# Side-chain swaps in a minibinder against ImuA

The starting design was a 78-residue minibinder that placed a helix and part of a β-sheet against protein ImuA from Rhodobacterales. All structures were computed, so every effect on binding is a prediction, not a measurement.

Target sequence: MTPDLFDHFPMRNARMHEAFGASAFAFAFALAGHMAGPVMWIRESWQTSAINPSGFSRYLDPQRMLLALGRDQVEVLAIAEEALRSGAVPLVVMESGKELGLTAARRLQLAAKAGNATGLCLLCEGMGSNAAETRWRCQPVFDASNDAGDSTLQSWSIIKNKSGTLGSWDVRWDAKTRRIIVVSPSGKRPGSKGMPA

Starting design: DDEIEIEVDAGDDPDDFREALKRFIEQILAMPDDDTEGAQVVDALDADQVVAKRKFRFRGMKVERYLVVSKEQAKKIR

In silico complex, binder last:
Amino acid sequence: MTPDLFDHFPMRNARMHEAFGASAFAFAFALAGHMAGPVMWIRESWQTSAINPSGFSRYLDPQRMLLALGRDQVEVLAIAEEALRSGAVPLVVMESGKELGLTAARRLQLAAKAGNATGLCLLCEGMGSNAAETRWRCQPVFDASNDAGDSTLQSWSIIKNKSGTLGSWDVRWDAKTRRIIVVSPSGKRPGSKGMPA
Amino acid sequence: DDEIEIEVDAGDDPDDFREALKRFIEQILAMPDDDTEGAQVVDALDADQVVAKRKFRFRGMKVERYLVVSKEQAKKIR
């Protein structure tokens, strides 16, 4: 039985989630594009050049993006907690350059619940908290079929889930329709021979 | 500088960063989509449109919002 991506994506609302890996930004943009309403994206102020509207406009209308710049990690956490608690935006994405401590992660969970908002923390592998509802590994996948060199093929894997169900999917983003396309997993049934065409 | 300073009423505690931030977010989201005050063109979007950015300041914090405007409108933005 293969789990369906859309039973797990978008992730449970009113919770804080985590993503990491080279494709984690693309994962966050795809989440924002799949959802409706504004997104508040929060990062430290010296990192302003990493968000490019010509790039993320393939995922969502640029007008939906609110970019907040905190002076340090403490301010980034404070902005994220209040944005979640306020209920003013359905999605808060925060970038964390440091390990997310258990106390901070629990505050974010409580804030997401109070505001009925989805939270996503982008961080490095190993810097997450046990308080996370889900944790996703997001990485590019080699695309042998891509002649244009603009492949969006990537792997999204749930490596932590409080509900216990894990999964992994190869996906593409279709910028024309702004849809996630699930590519069939490469896992074939046991006993399938390498059958000639 | 083209940054727009936003003032909000934080109730009875003007130092309550969280309440003030909530009202600031609400005020930004209520602004009309065609309000180009202080906007700067930052990228091309397609043959007919560009992306512009408005910068806001709130108690030392910087917030940016994007606009999609026609190339005709963009000639008025500097």

The binder's third strand ran alongside a target strand, with Lys62 and Glu64 making backbone hydrogen bonds to target Leu69 and Leu67, respectively. From the binder's first helix, Leu21, Ile25, Ile28 and Leu29 covered a largely nonpolar surface that included target Met40, Leu66, Ile79 and Ala83. Binder Tyr66 lay among target Pro53, Phe56, Pro62 and Met65, and binder Asp43 hydrogen-bonded to target Ser54. Each step was made from, and compared with, the current lead, initially this design.

1. For Ile25Trp+Val42Phe+Ala44His, the prediction in short was worse binding. On the helix, Trp25 kept the contact with target Met40 but traded target Ala83 for Ala88. On the first strand, Phe42 rested against target Pro53, which valine had only grazed, while His44 stayed peripheral. Binder Asp43 lost its hydrogen bond to the backbone of target Ser54, and binder Val51 left target Pro62, suggesting that the added bulk disturbed the surrounding fit.

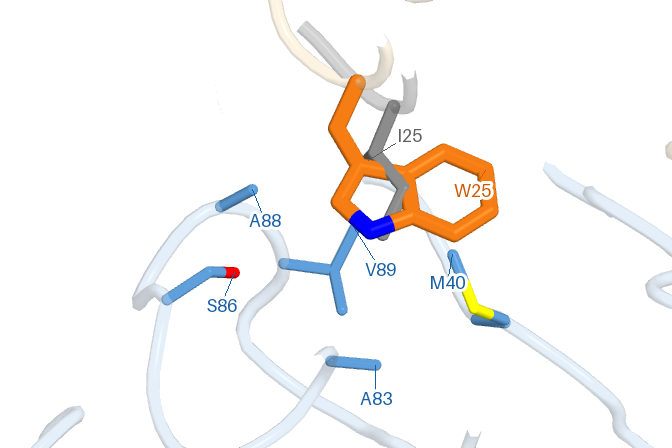
Ile25Trp is shown with target Met40, Ala83 and Ala88, with the old side chain gray, the new one orange and target residues blue. Dashes in these pictures mark polar contacts in a single prediction; the text counts only contacts that most of the models share.

2. Under Lys22Thr+Met61Glu+Tyr66Asn, predicted binding was far worse. The variant could not be placed reliably on the target, so its contacts were unknown. Previously, Lys22 had touched target Ser86, Met61 had covered target Ile79, and Tyr66 had occupied the pocket around target Phe56. Making the latter two side chains charged or small and polar plausibly removed important hydrophobic packing, although no swap was tested alone.

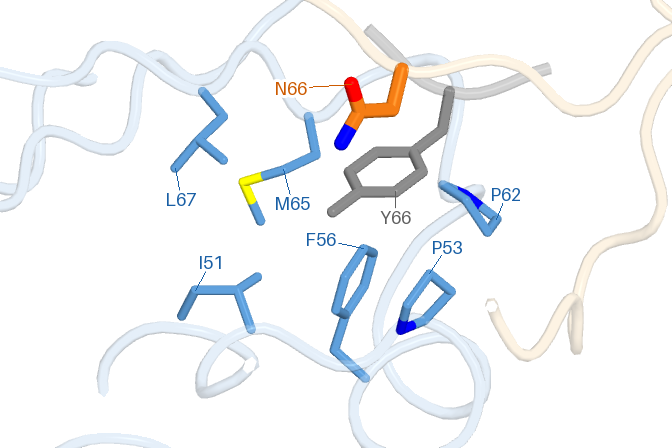
Tyr66Asn is shown with target Pro53, Phe56, Pro62 and Met65.

3. The Leu29Ala+Glu64Lys+Arg65Gln variant was modelled as a worse binder than the current lead. Leu29 had reached from the helix to target Pro38, Leu66 and Ala88, whereas alanine made no lasting contact. On the third strand, Lys64 and Gln65 preserved the contacts with target Leu67 and Leu66. The lost leucine packing was a plausible cause, but the strand swaps may also have contributed.

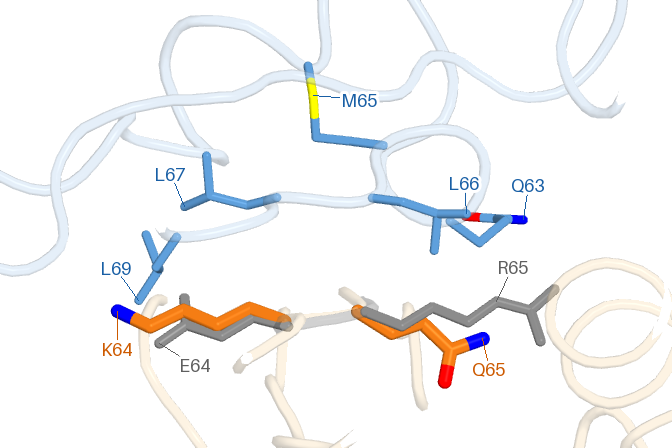
Glu64Lys and Arg65Gln are shown with target Met65, Leu66 and Leu67.

4. Calculations indicated that Glu64Lys+Arg65Glu disfavored complex formation. Lys64 again kept the backbone bond and packing with target Leu67. Arg65 had lain against target Leu66, but Glu65 only brushed target Met65 and Leu66. The shorter, negatively charged side chain probably covered that leucine less well, though its effect could not be separated from the charge reversal next door.

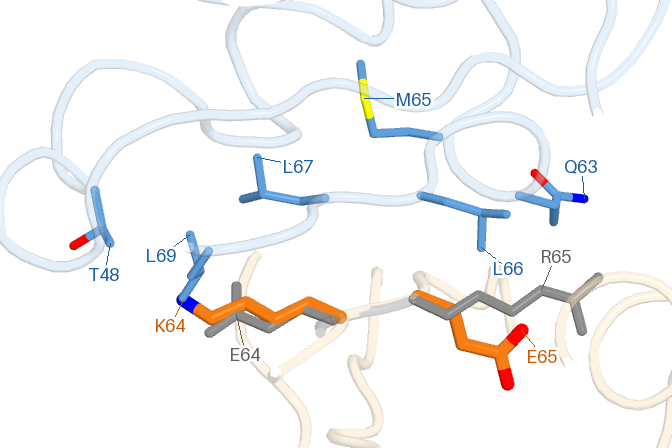
Glu64Lys and Arg65Glu are shown with target Met65, Leu66, Leu67 and Leu69.

5. Met61Arg+Glu64Pro was evaluated for its effect on binding, and the prediction was strongly unfavorable. Arg61 stayed on target Ile79 and added a salt bridge to target Glu75. Pro64 retained a backbone bond to target Leu67 and also touched target Leu69, while binder Val63 lost target Ala68. These contacts hardly explained so large a penalty. Proline lacks an amide hydrogen and restricts the backbone, so it may have strained the pairing strand.

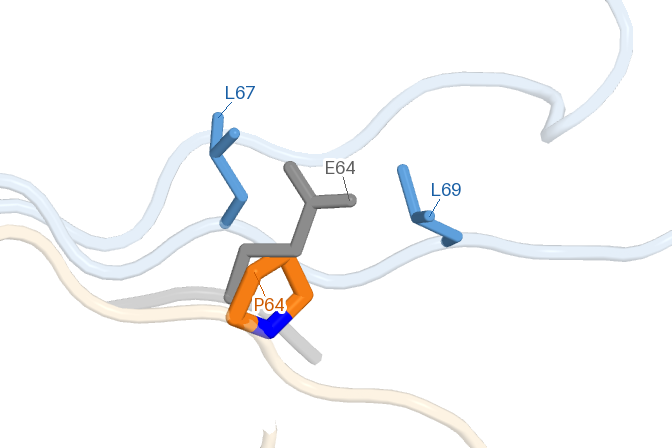
Glu64Pro is shown with target Leu67 and Leu69.

6. In brief, Glu26Asp+Leu67Phe was expected to leave binding unchanged. Both positions were marginal: Asp26 on the helix gave up a faint contact with target Ala88, and Phe67 on the third strand acquired one with target Gln63. Several contacts shifted elsewhere with no evident net effect, and the swaps were not kept.

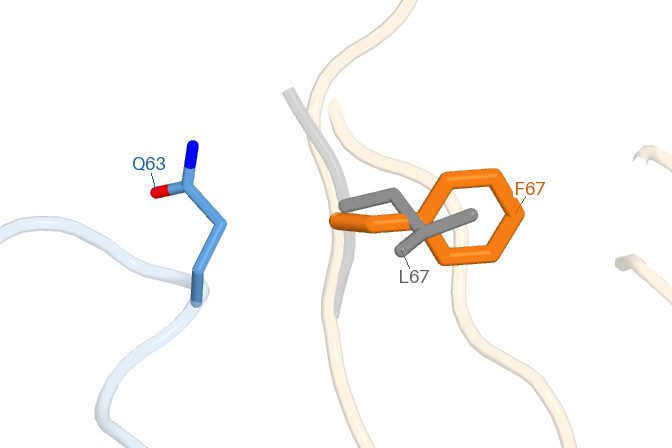
Leu67Phe is shown with target Gln63.

7. Under Ile25Ala+Tyr66Trp, computed binding was essentially unaffected. Ala25 lost the isoleucine's packing against target Met40 and Ala83. Trp66 kept the tyrosine's partners and extended to target Ile51 and Leu67. A gain on the strand might have offset a loss on the helix, or both effects might have been small. The starting design remained the current lead.

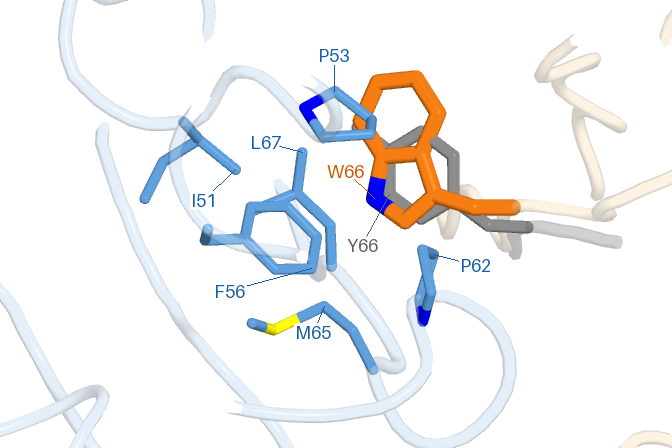
Tyr66Trp is shown with target Ile51, Pro53, Phe56, Pro62, Met65 and Leu67.

8. The Met61Phe+Lys62Arg variant was predicted to bind about as well as the current lead. Phe61 covered target Ile79 as methionine had, consistent with either nonpolar side chain serving there. Arg62 lost the backbone bond to target Leu69 and only skimmed that strand, and binder Val63 lost target Ala68. The contacts did not show why these losses were tolerated. Neither swap was retained.

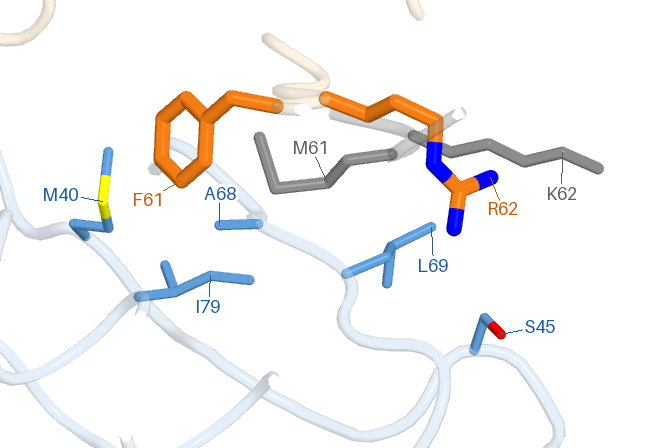
Met61Phe and Lys62Arg are shown with target Ala68, Leu69 and Ile79.

9. Calculations indicated that Leu21Phe+Glu64His favored complex formation. Leu21 had touched target Ile79 and Glu82, whereas Phe21 spread across target Met40, Glu82, Ala83 and Ser86. His64 kept the backbone bond to target Leu67 but no longer packed against it. The ring at position 21 probably filled the space between the target's helix and sheet more fully, although the swaps were not tested separately. Both were carried forward in the current lead.

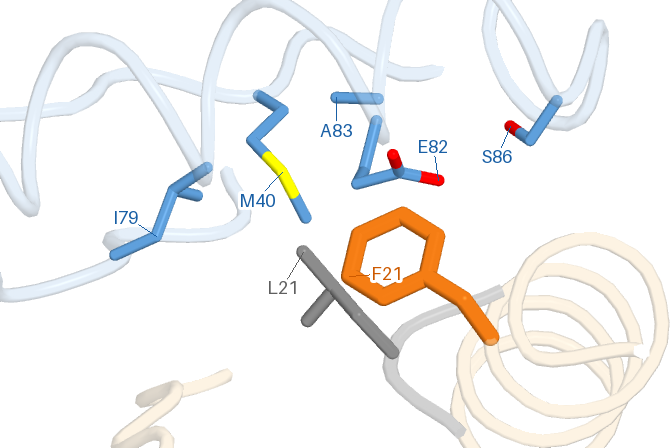
Leu21Phe is shown with target Met40, Ile79, Glu82, Ala83 and Ser86.

10. Phe17Tyr+Asp43Gly+Val68Gln was assessed, and its predicted effect on binding was neutral. Tyr17 on the helix still leaned on target Glu82, and Gln68 on the third strand kept target Pro62 while losing target Gln63. Gly43 gave up the packing on target Pro53 and Ser54 and the hydrogen bonds to that serine. Those bonds may have been worth little, as is common where water can substitute. The variant was set aside.

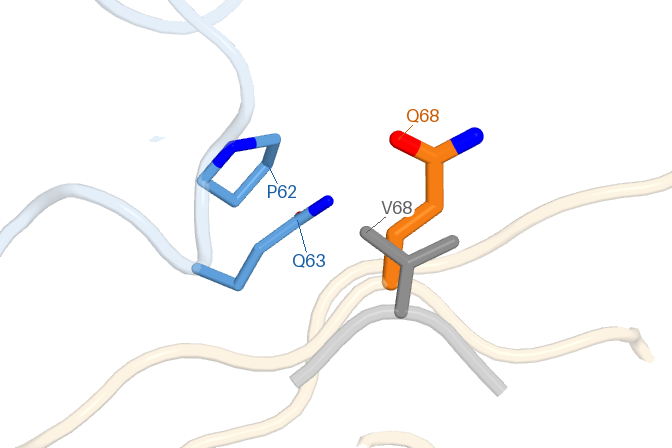
Val68Gln is shown with target Pro62 and Gln63.

11. For Lys62His+His64Gln, the forecast was little change in binding. Both positions kept their backbone bonds to target Leu69 and Leu67, and Gln64 added packing against the latter. Because strand pairing uses main-chain atoms, it could plausibly accommodate these different polar side chains. The current lead stayed as it was.

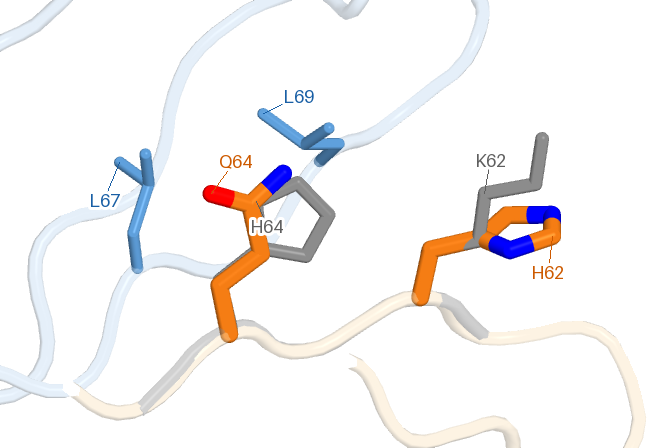
Lys62His and His64Gln are shown with target Leu67 and Leu69.

12. Under Asp16Ser+Phe17Gln+Tyr66Phe, predicted binding was better. Helix position 16 had no stable target contact before or after, and Phe66 kept the same pocket partners as tyrosine. Gln17 largely withdrew from target Glu82, which gained a salt bridge with Arg59 in a binder loop, while binder Ile25 gained contact with target Leu66. Removing a ring and a negative charge from the helix may have let the glutamate find a more suitable partner. All three swaps entered the current lead.

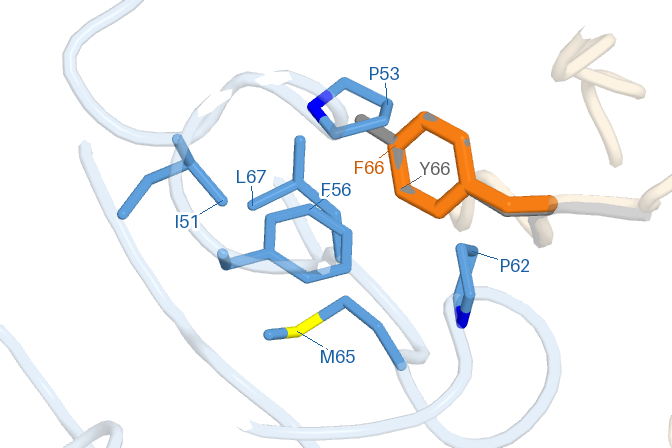
Tyr66Phe is shown with target Pro53, Phe56, Pro62 and Met65.

13. The Met61Tyr+Val63Leu+His64Phe variant was computed to be a worse binder than the current lead. Tyr61 kept target Ile79 and added a hydrogen bond to target Glu82, Leu63 stayed on target Ala68, and Phe64 lay across target Leu67 and Leu69. Binder Asp43 lost its bond to the backbone of target Ser54, but that loss had been tolerated before. The contacts thus left the result unexplained, although crowding along the strand was possible.

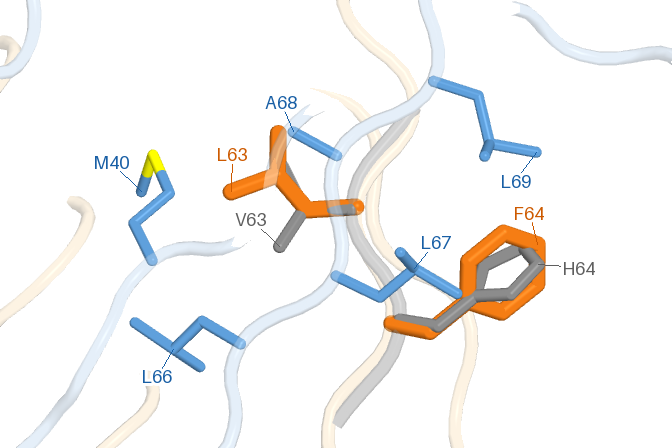
Val63Leu and His64Phe are shown with target Leu66, Leu67, Ala68 and Leu69.

14. Calculations indicated that Lys53Leu+Phe66Trp was neutral toward complex formation. Binder position 53, on the second strand, made no persistent target contact in either form. Trp66 again reached target Ile51 and Leu67, while binder Arg65 engaged target Gln63 and binder Asp43 let go of target Ser54. The pocket appeared to accept a larger ring without net benefit, and the swaps were not adopted.

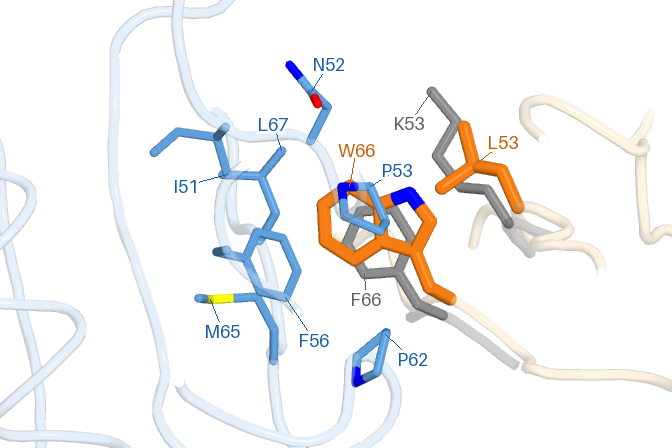
Lys53Leu and Phe66Trp are shown with target Ile51, Pro53, Phe56 and Leu67.

15. Arg65Gln+Phe66Tyr was evaluated, and the modelled effect on binding was neutral. Gln65 rested on target Leu66 as arginine had. Tyr66 kept the pocket contacts and added a hydrogen bond to the backbone of target Ile51. The tolerance of tyrosine suggested that the gain in step 12 owed more to the helix swaps, and that of glutamine made it a less likely cause of the loss in step 3. The current lead was unchanged.

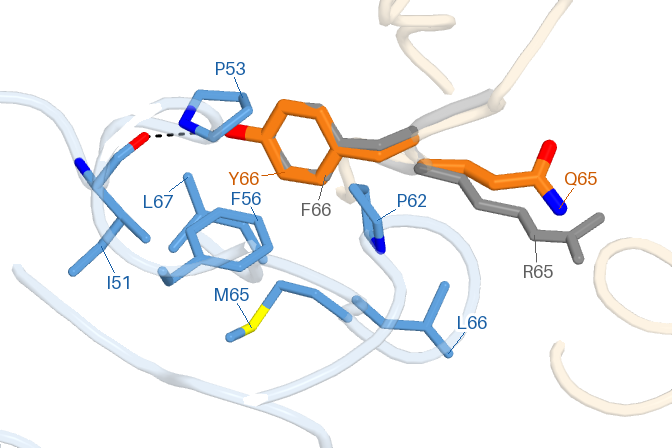
Arg65Gln and Phe66Tyr are shown with target Ile51, Phe56, Met65 and Leu66.

16. For Ile28Leu+Val63Arg, the prediction in short was far worse binding. No dependable bound arrangement emerged, so only the old contacts could be read: Ile28 on target Leu66, and Val63 on target Ala68. The helix swap was chemically conservative, whereas arginine put a long, charged side chain at a compact nonpolar contact. Val63Arg was therefore the likelier cause, though it was not isolated.

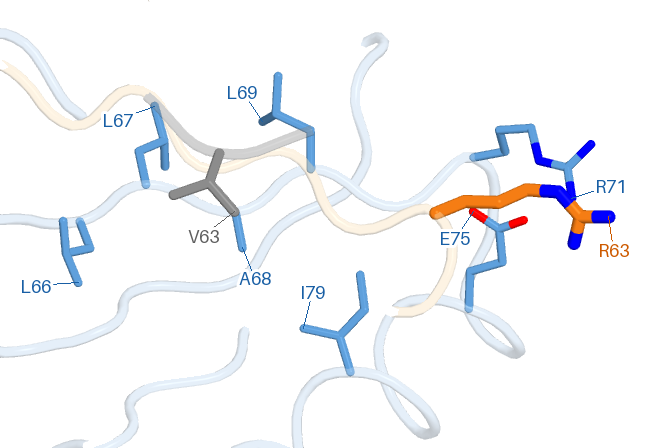
Val63Arg is laid onto the earlier design's pose and shown with target Ala68, Arg71, Glu75 and Ile79.

The best design overall came from step 12 and differed from the start by Asp16Ser+Phe17Gln+Leu21Phe+Glu64His+Tyr66Phe. It was predicted to bind better than the starting design, and its interface was modelled with confidence.

Final design: DDEIEIEVDAGDDPDSQREAFKRFIEQILAMPDDDTEGAQVVDALDADQVVAKRKFRFRGMKVHRFLVVSKEQAKKIR

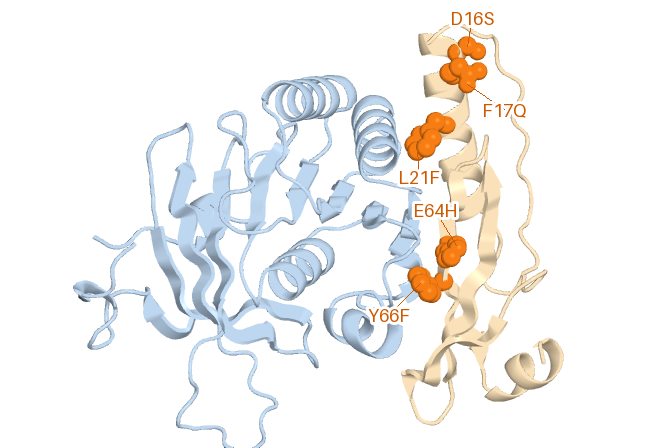
The final complex is shown with the target pale blue, the binder pale orange and the side chains that differ from the start as orange spheres.

Taken together, the predictions favored a binder that paired a strand with target Leu67 and Leu69 and covered the adjoining nonpolar surface. The pairing positions, binder 62 and 64, accepted several polar side chains. Around them, the favored binder residues were methionine or phenylalanine at 61, a compact valine at 63, and arginine or glutamine at 65. Binder position 66 suited an aromatic ring, with phenylalanine, tyrosine and tryptophan all accommodated beside target Phe56.

On the binder helix, the predictions favored phenylalanine at 21 and retained aliphatic side chains at 28 and 29, while isoleucine at 25 appeared easier to shrink than to enlarge. Neutral polar residues at 16 and 17 accompanied a salt bridge from binder Arg59 to target Glu82, whereas the hydrogen bonds of binder Asp43 seemed dispensable. Since swaps always came in groups, the binder features to avoid were inferred: proline or clustered bulky residues in the pairing strand, charge at 61 or 63, reversed charges at 64 and 65, a truncated side chain at 29, and loss of the ring at 66.